# Reading a Binding Surface: A Minibinder for an Immunity Protein from Saccharothrix

The surface at stake is a mixed one. Neighbouring strands offer small polar side chains beside nonpolar ones, a helix and the loop before it add acidic groups, and a glycine-containing turn closes one edge. It belongs to immunity protein 10 of a polymorphic toxin system from Saccharothrix; immunity proteins protect cells against partner toxins. The binder covering it is a 63-residue minibinder.

Structures and outcomes alike are computed: a model's confidence in each predicted interface ranks the designs, and no lab test has been made. Whether any of them really binds is unknown.

Target sequence: MVEVTARYFRFVEDEDDEVLEAGFAETEDGTGFVLLIQRSLYEPEEQEVRLGMDTYCLVSGGQSIYGGLRRAIRLDQGLDLTLSSEAAELLELPVDLQVRLDGQVAAAAEVLDALPRIVMWGREEERPELLGFDDGRSQDRPT

Starting design: MSHVRANKIFLDYVKELQKDYNPDEIEKLLDVYLEDVKNDPEMVEFYPALERNKDAVVVELNQ

Computed backbone of the complex, before any changes:
Amino acid sequence: MVEVTARYFRFVEDEDDEVLEAGFAETEDGTGFVLLIQRSLYEPEEQEVRLGMDTYCLVSGGQSIYGGLRRAIRLDQGLDLTLSSEAAELLELPVDLQVRLDGQVAAAAEVLDALPRIVMWGREEERPELLGFDDGRSQDRPT
Amino acid sequence: MSHVRANKIFLDYVKELQKDYNPDEIEKLLDVYLEDVKNDPEMVEFYPALERNKDAVVVELNQ
Repeated sequence: MVEVTARYFRFVEDEDDEVLEAGFAETEDGTGFVLLIQRSLYEPEEQEVRLGMDTYCLVSGGQSIYGGLRRAIRLDQGLDLTLSSEAAELLELPVDLQVRLDGQVAAAAEVLDALPRIVMWGREEERPELLGFDDGRSQDRPT
Repeated sequence: MSHVRANKIFLDYVKELQKDYNPDEIEKLLDVYLEDVKNDPEMVEFYPALERNKDAVVVELNQ
């Protein structure tokens, strides 16, 4: 099990770029560990669907891959991620990655709160199992 | 600019090229585009991912 440290966190909803982004970084200038998770705000077109771009995108080290997040576990000061073998190899990350959250609590919470909106979108087979993110799911009104 | 946006711009360009060019011509035009990306300080960070996208597009176009 490999541990990395994230000290900088950013959630961006960019209406002009039409993108949602959750960002985790060890340093402010992007050296060391970096992981961005992005999705479009627009509906994917047929070519994007054929190329598998109808899901979130993982970005690290100048590489990007659509999908590949299998599980995310939100912990008190941590985020445990499991990646597909393909995503891990391309992004040069371990398949099982422990992210220690060592930064401003409010900023980390904002990014983690937004993460389900990014990764539970699009192609169903790429949607991860999420544990510890269920604060907003309510059963108060069956329909 | 995000990787998702850079990929969208790239695919919109491919869609435009498909109106007038065959797959072999498109591959060559995309190689030119990627050289421009490689030499553009604002776009160069996207080059590795866009090169992979070009490879995937070329495979799809030849099916």

On the target, Val19, Gln38, Ser40, Cys57, Val59, Ser64 and Tyr66 lie on strands. Glu48, Arg50 and Leu51 are helical, while Asp17, Tyr42, Glu45, Met53, Gly61 and Gly62 sit in loops. The binder meets this surface mainly with helix 1 and helix 3. Each variant below starts from the best design so far, which at first is the starting design.

## 1. A49T, V57R and E60L

What happens when three substitutions, A49T, V57R and E60L, enter helix 3 together? The variant ranks far worse than the starting design, which remains the best design so far. Binder Ala49 and Val57 originally make only slight contact. Thr49 gains hydrogen bonds with target Ser64, and Arg57 reaches target Leu51. Leu60 still lies against target Arg50 and Leu51, but Glu60's salt bridge with Arg50 is gone. Losing that charge pairing may contribute, though the three effects cannot be separated.

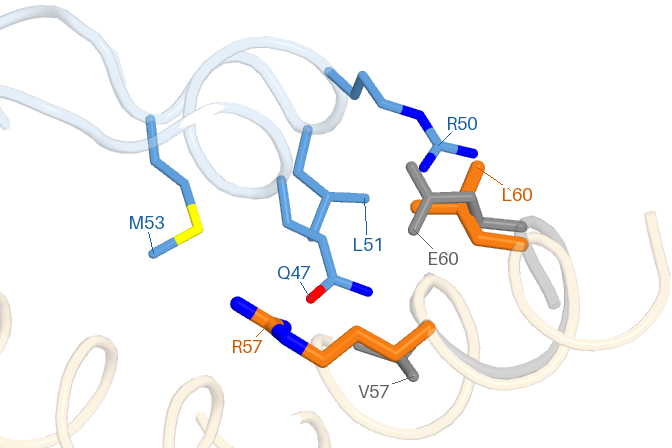
E60L and V57R with target residues Gln47, Arg50, Leu51 and Met53; the old side chains are gray, the new ones orange and the target's residues blue. In every panel, a dashed line is a polar contact in that particular model; the text follows the consensus of the predictions, so the two can differ.

## 2. H3N and K15E

Both of these substitutions are in helix 1: how does the pair H3N and K15E compare? It ranks about the same, and the starting design is kept. Binder Asn3 retains His3's backbone hydrogen bond to target Gln38 and its contact with Val59 and Ser64. At position 15, a salt bridge with target Glu45 becomes a meeting of like charges, and binder Lys8 loses its salt bridge with Glu48. Binder Leu11 gains contact with Gln47. These contacts do not explain why the ranking holds steady.

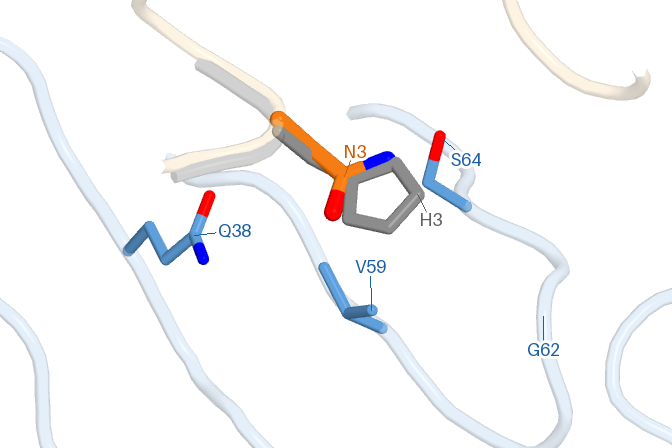
H3N with target residues Gln38, Val59, Gly62 and Ser64.

## 3. V4T

Valine and threonine are similar in size, so what does V4T do in helix 1? The modelled interaction gets far weaker, and the substitution is not kept. Binder Val4 touches target Val19, Gln38, Ser40 and Cys57, and its backbone hydrogen-bonds to Gln38. Thr4 keeps that backbone bond and adds another hydrogen bond to Gln38, but loses contact with Cys57. Binder His3 also loses its backbone bond to Gln38. With nothing else changed, the likely problem is a polar group where a nonpolar one fits better.

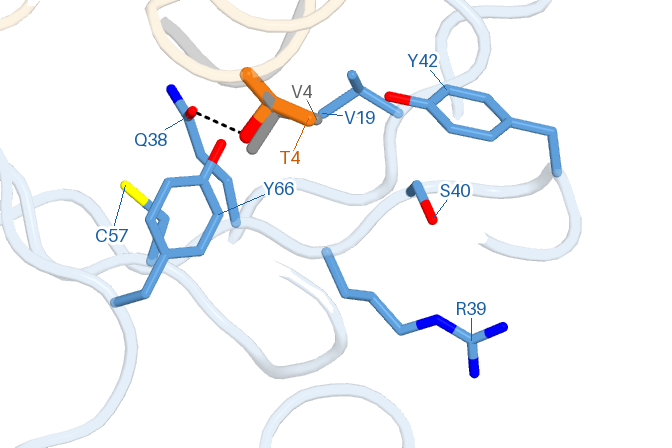
V4T with target residues Val19, Gln38, Arg39, Ser40, Tyr42, Cys57 and Tyr66.

## 4. H3Y and P48K

Now H3Y in helix 1 is paired with P48K in helix 3: where does this variant land? It ranks higher, so Tyr3 and Lys48 are carried forward in the best design so far. Binder Tyr3 keeps the backbone hydrogen bond to target Gln38 and the contact with Val59 and Ser64, and also reaches Gly62. Lys48 lies against target Gln63, where Pro48 made only slight contact. Tyrosine's larger ring may help cover this edge, but the pair shares the credit.

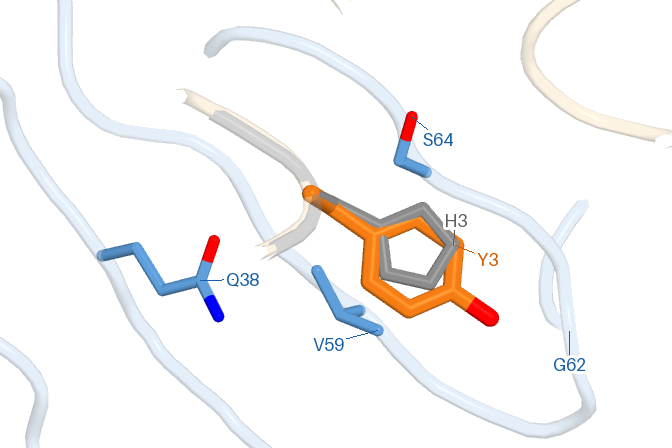
H3Y with target residues Gln38, Val59, Gly62 and Ser64.

## 5. V4F and R5K

How does helix 1 respond to a larger nonpolar side chain beside a conservative charge swap, V4F with R5K? The modelled interface deteriorates sharply, and neither substitution is kept. Binder Phe4 touches more of the target, adding Arg39, Met53, Cys57 and Tyr66, yet the backbone hydrogen bond to Gln38 disappears. Lys5 stays against target Asp17, as Arg5 did. Elsewhere, binder Tyr3 loses Gly62, Lys8 its salt bridge with Glu48, and Lys48 its contact with Gln63. Phenylalanine's bulk may disturb the fit, although R5K could contribute.

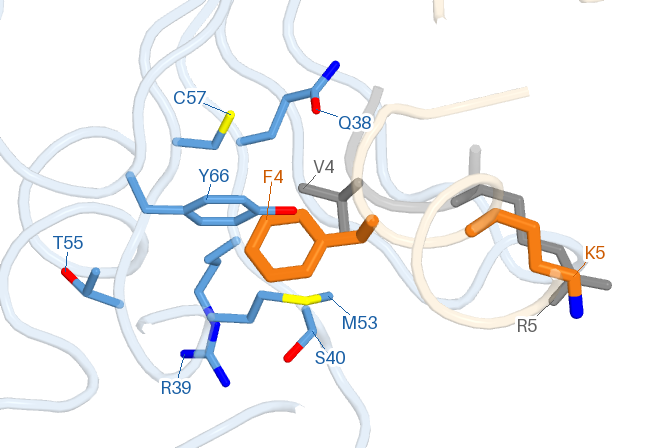
V4F and R5K with target residues Gln38, Arg39, Ser40, Met53, Thr55, Cys57 and Tyr66.

## 6. Y3F, R5T and E60D

What if Y3F removes a hydroxyl, R5T removes a charge, and E60D shortens an acid in helix 3? This variant ranks better, and Phe3, Thr5 and Asp60 join Lys48 in the best design so far. Binder Phe3 preserves every target contact of Tyr3, and Thr5 remains against Asp17. Asp60 keeps the salt bridge with target Arg50 and the contact with Leu51. Binder Ser2, however, loses its backbone hydrogen bond to Asp17 and its contact with Val19. The contacts do not reveal the source of the gain, which belongs to all three together.

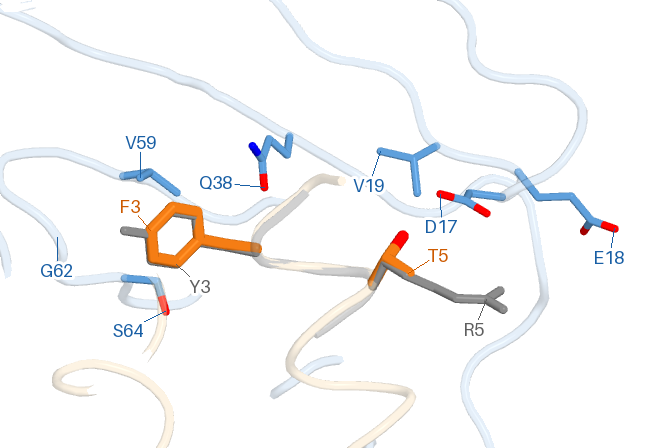
Y3F and R5T with target residues Asp17, Glu18, Val19, Gln38, Val59, Gly62 and Ser64.

## 7. F3W, K8A and L11I

Three helix 1 positions change at once here: what follows from F3W, K8A and L11I? The ranking falls far below that of the best design so far, which stands. Before the change, binder Phe3 covers target Val59, Gly62 and Ser64, Lys8 pairs with Glu45 and Glu48 while touching Tyr42, and Leu11 rests against Glu48 and Leu51. The model settles on no reliable placement for the variant, so its new contacts cannot be read. Alanine's lack of charge at position 8 is one plausible cost among three.

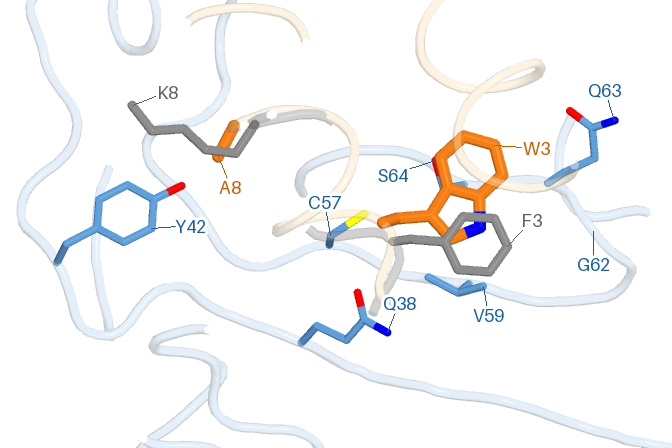
F3W and K8A with target residues Gln38, Tyr42, Cys57, Val59, Gly62, Gln63 and Ser64.

## 8. V4A and A56V

Suppose a side chain shrinks in helix 1 and another grows in helix 3, through V4A and A56V. Where does the variant rank? Much lower, so Val4 and Ala56 remain. Binder Val4 had been touching target Val19, Gln38 and Ser40, whereas Ala56 only grazed Leu51. No dependable pose emerges for the new pair. Alanine probably fills too little of the space valine occupied, but A56V may share the blame.

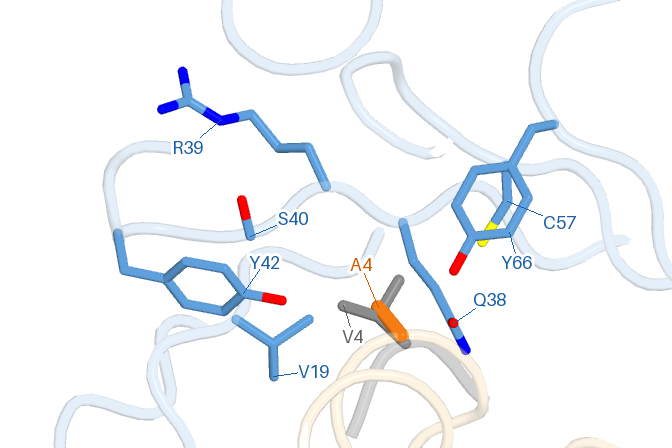
V4A with target residues Val19, Gln38, Arg39, Ser40, Tyr42, Cys57 and Tyr66.

## 9. K8R, K15R and Q18A

Does helix 1 distinguish lysine from arginine when K8R and K15R arrive with Q18A? Overall the ranking is essentially unchanged, and the substitutions are not carried forward. Binder Arg8 exchanges Lys8's salt bridges with target Glu45 and Glu48 for one with Glu18, still touching Tyr42. Arg15 pairs with both Glu45 and Glu48 and hydrogen-bonds to Gln47. Binder Ala18 drops a slight contact with Gln47, while Asp60 gains a hydrogen bond to it. Since both side chains are positive, the charge pairings may simply redistribute.

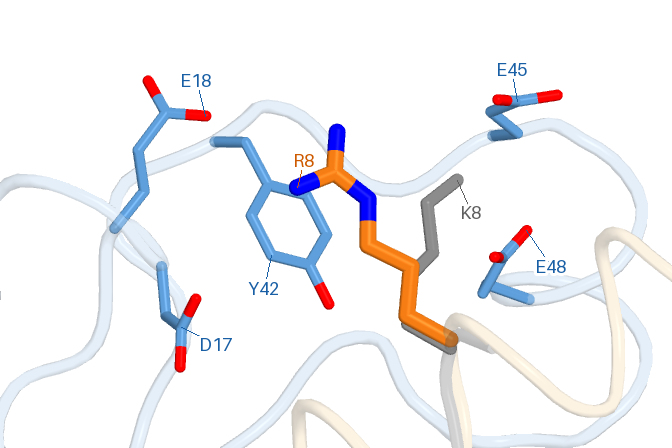
K8R with target residues Asp17, Glu18, Tyr42, Glu45 and Glu48.

## 10. V4E

With everything else held fixed, what does an acidic side chain do at position 4, in V4E? The modelled interaction becomes far weaker, and valine stays. Binder Val4 had nonpolar contact with target Val19 and lay against Gln38 and Ser40. The variant yields no trustworthy pose, so the fate of Glu4 is unclear. A negative charge is probably unwelcome in a spot that valine fills with a small nonpolar group.

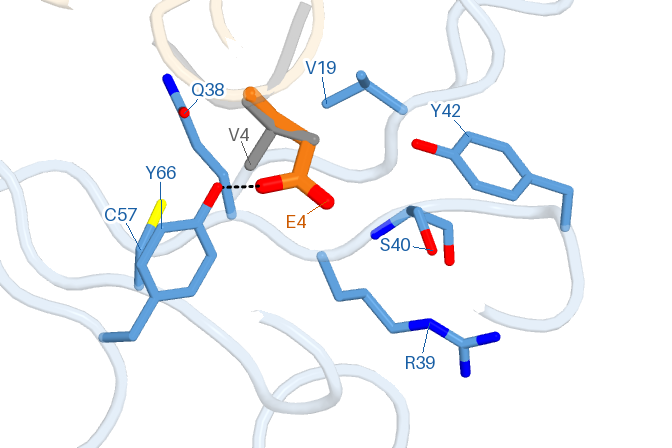
V4E with target residues Val19, Gln38, Arg39, Ser40, Tyr42, Cys57 and Tyr66.

## 11. Q18Y, A49L and D60E

How does the design take two larger side chains, Q18Y and A49L, along with the return of glutamate in D60E? It ranks far worse, and all three substitutions are dropped. Previously, binder Gln18 and Ala49 make only light contact with the target, while Asp60 forms a salt bridge with Arg50 and touches Leu51. The prediction offers no firm placement for their replacements. Added bulk at positions 18 and 49 may be hard to fit, but nothing here isolates either one, or D60E.

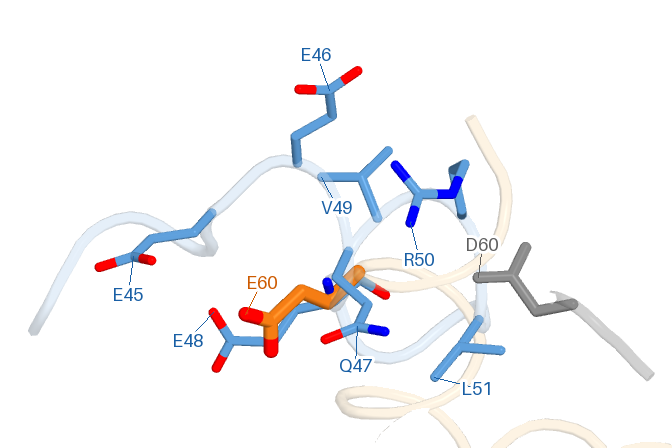
D60E, with the variant laid onto the earlier design's pose, and target residues Glu45, Glu46, Gln47, Glu48, Val49, Arg50 and Leu51.

## 12. N53V

One position in helix 3 changes from polar to nonpolar: what does N53V do? The modelled interface improves, and Val53 is carried forward with Phe3, Thr5, Lys48 and Asp60. Both asparagine and valine at binder position 53 touch target Met53. Valine is likely the better partner because methionine's side chain is also largely nonpolar. Other contacts shift too: binder Val4 regains Cys57, Lys48 reaches Gly62, and Asp60 hydrogen-bonds to Gln47.

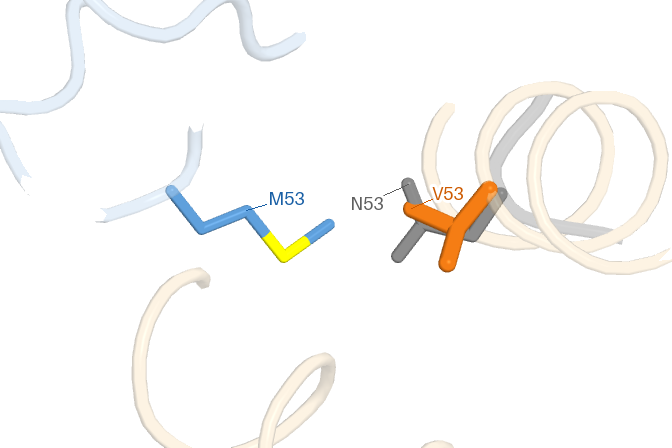
N53V with target residue Met53.

## 13. V4T, K8Y and L11Q

Where does the ranking go when V4T, K8Y and L11Q alter helix 1 together? It drops by a large margin, leaving the best design so far in place. There, binder Val4 touches target Val19, Gln38, Ser40 and Cys57, Lys8 pairs with Glu45 and Glu48, and Leu11 covers Leu51 and Met53 beside Glu48. The variant has no reliable pose to compare. V4T alone already ranks far worse in an earlier background, so polarity at position 4 is a likely contributor; the other two remain unresolved.

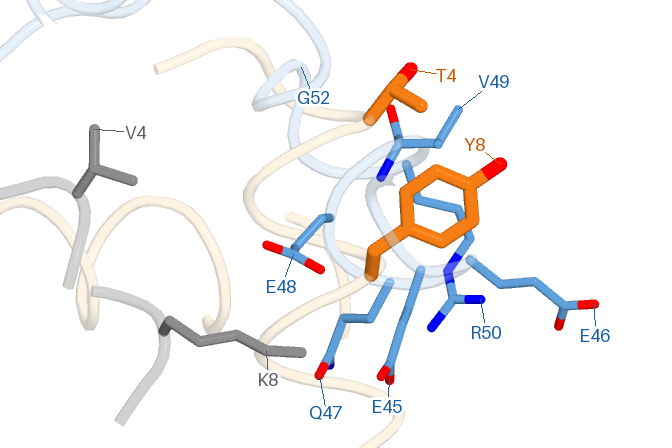
V4T and K8Y, with the variant laid onto the earlier design's pose, and target residues Glu45, Glu46, Gln47, Glu48, Val49, Arg50 and Gly52.

## 14. N7L and V53Y

Can the two helices take more bulk near target Tyr66, with N7L in helix 1 and V53Y in helix 3? The variant ranks lower, so Asn7 and Val53 are retained. Binder Asn7 hydrogen-bonds to Tyr66; Leu7 instead lies against Met53 and Tyr66. Tyr53 touches the same two target residues. Meanwhile, binder Phe3 moves from Val59 and Gly62 to Cys57, Val4 loses Cys57, and Arg52 gains a hydrogen bond to Gln63. Leucine cannot replace asparagine's side-chain hydrogen bond, which may explain part of the drop.

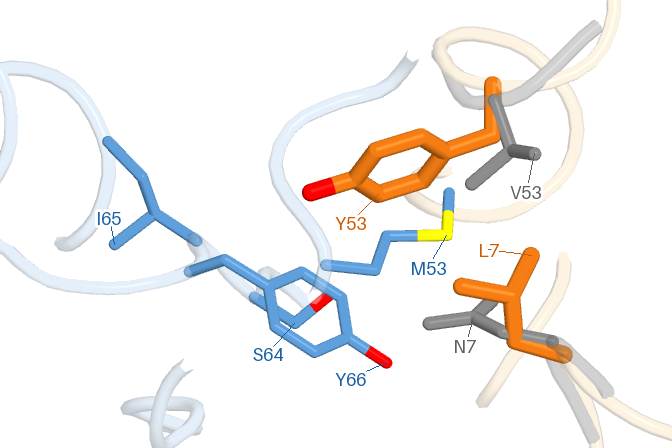
V53Y and N7L with target residues Met53, Ser64, Ile65 and Tyr66.

## 15. K15R, K48A and R52W

What comes of keeping a positive charge with K15R while removing two others with K48A and R52W? The modelled interface deteriorates, and the three lysine and arginine residues stay as they were. Binder Arg15 adds contacts with target Glu48 and Gln47 to its pairing with Glu45. In helix 3, though, Lys48's side chain loses its hydrogen bond to the backbone of Gly61, and Arg52's loses its bond to the backbone of Ser64. Trp52 finds no steady contact. Alanine cannot make lysine's side-chain bond, a plausible part of this combined loss.

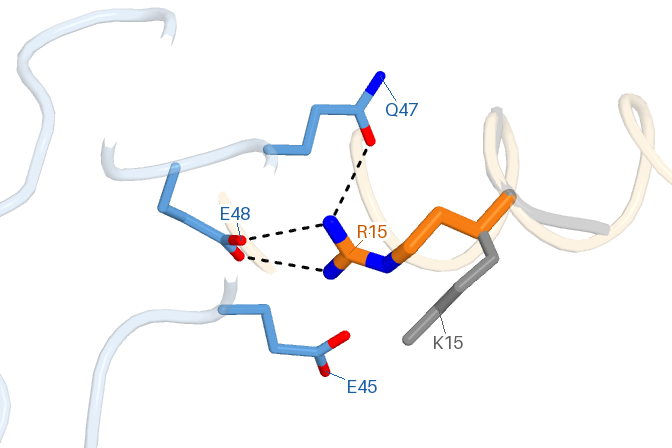
K15R with target residues Glu45, Gln47 and Glu48.

## 16. V4I, L11Y and A49Q

Isoleucine is only slightly larger than valine, so how does V4I fare alongside L11Y and A49Q? The variant ranks far lower, and none of the three is adopted. Binder Ile4 keeps the backbone hydrogen bond to target Gln38 and much of valine's contact. Tyr11 hydrogen-bonds to Glu45 but leaves Leu51 and Met53, and Gln49 hydrogen-bonds to Ser64. Binder Phe3 loses its backbone bond to Gln38, and Thr5 its contact with Asp17. Losing Leu11's nonpolar cover may matter, though V4I and A49Q could also contribute.

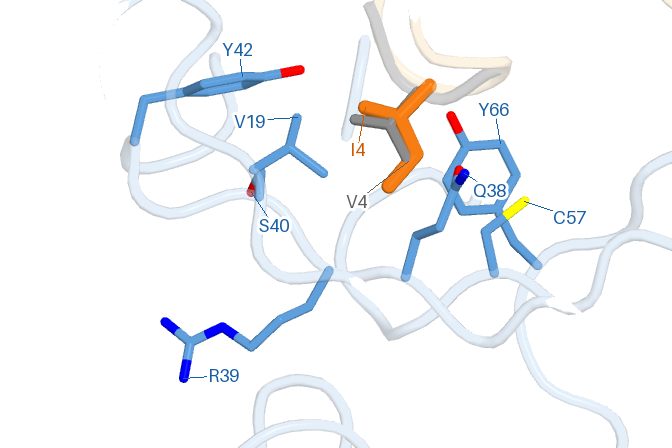
V4I with target residues Val19, Gln38, Arg39, Ser40, Tyr42, Cys57 and Tyr66.

## The design that stands

The overall best is the N53V variant, which carries H3F, R5T, P48K, N53V and E60D relative to the start. It ranks far better than the starting design, with a confidently predicted interface.

Final design: MSFVTANKIFLDYVKELQKDYNPDEIEKLLDVYLEDVKNDPEMVEFYKALERVKDAVVVDLNQ

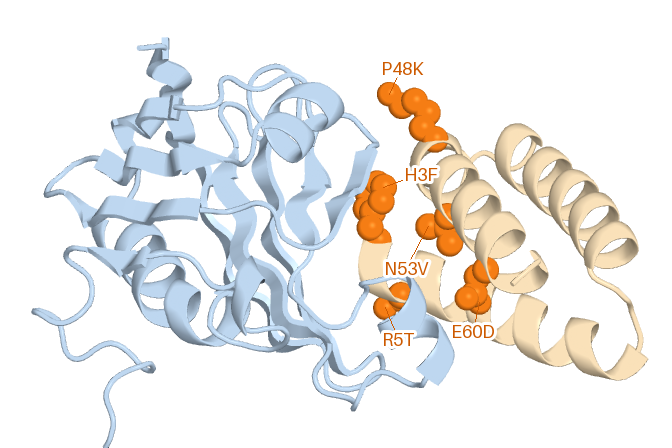
The whole final complex, with the target pale blue, the binder pale orange, and the side chains that differ from the start shown as orange spheres.

## What this target wants from a binder

The predictions favor valine at binder position 4, against target Val19, Gln38, Ser40 and Cys57. Threonine and glutamate each rank far worse there alone; alanine, phenylalanine and isoleucine do so only in combinations, so their own effects are less certain. At position 3, tyrosine and then phenylalanine appear in improving variants, while tryptophan appears in a failing combination.

Valine at position 53 has the clearest support among the gains, matching target Met53 with a nonpolar side chain. Leucine at position 11 seems worth keeping beside Leu51 and Met53, since every variant that replaces it ranks far worse, always with other changes.

Around target Glu45 and Glu48, a positive side chain at position 8 is the safer choice: arginine is tolerated in combination, whereas alanine and tyrosine occur in far weaker predicted variants. Position 15 is more forgiving, as even glutamate appears in a variant of equal rank. An acid at position 60 suits target Arg50, with aspartate present in the best design, though its advantage over glutamate is not isolated.

Lys48 and Arg52 offer side-chain hydrogen bonds to the backbone of Gly61 and Ser64, and Asn7 offers one to Tyr66; keeping them is reasonable but not separately proven. The predictions advise most caution about polar or charged groups at position 4, and some about enlarging position 49, where every variant tried ranks far worse in company with other substitutions. New contacts alone are a poor guide: several variants gain them and still rank lower.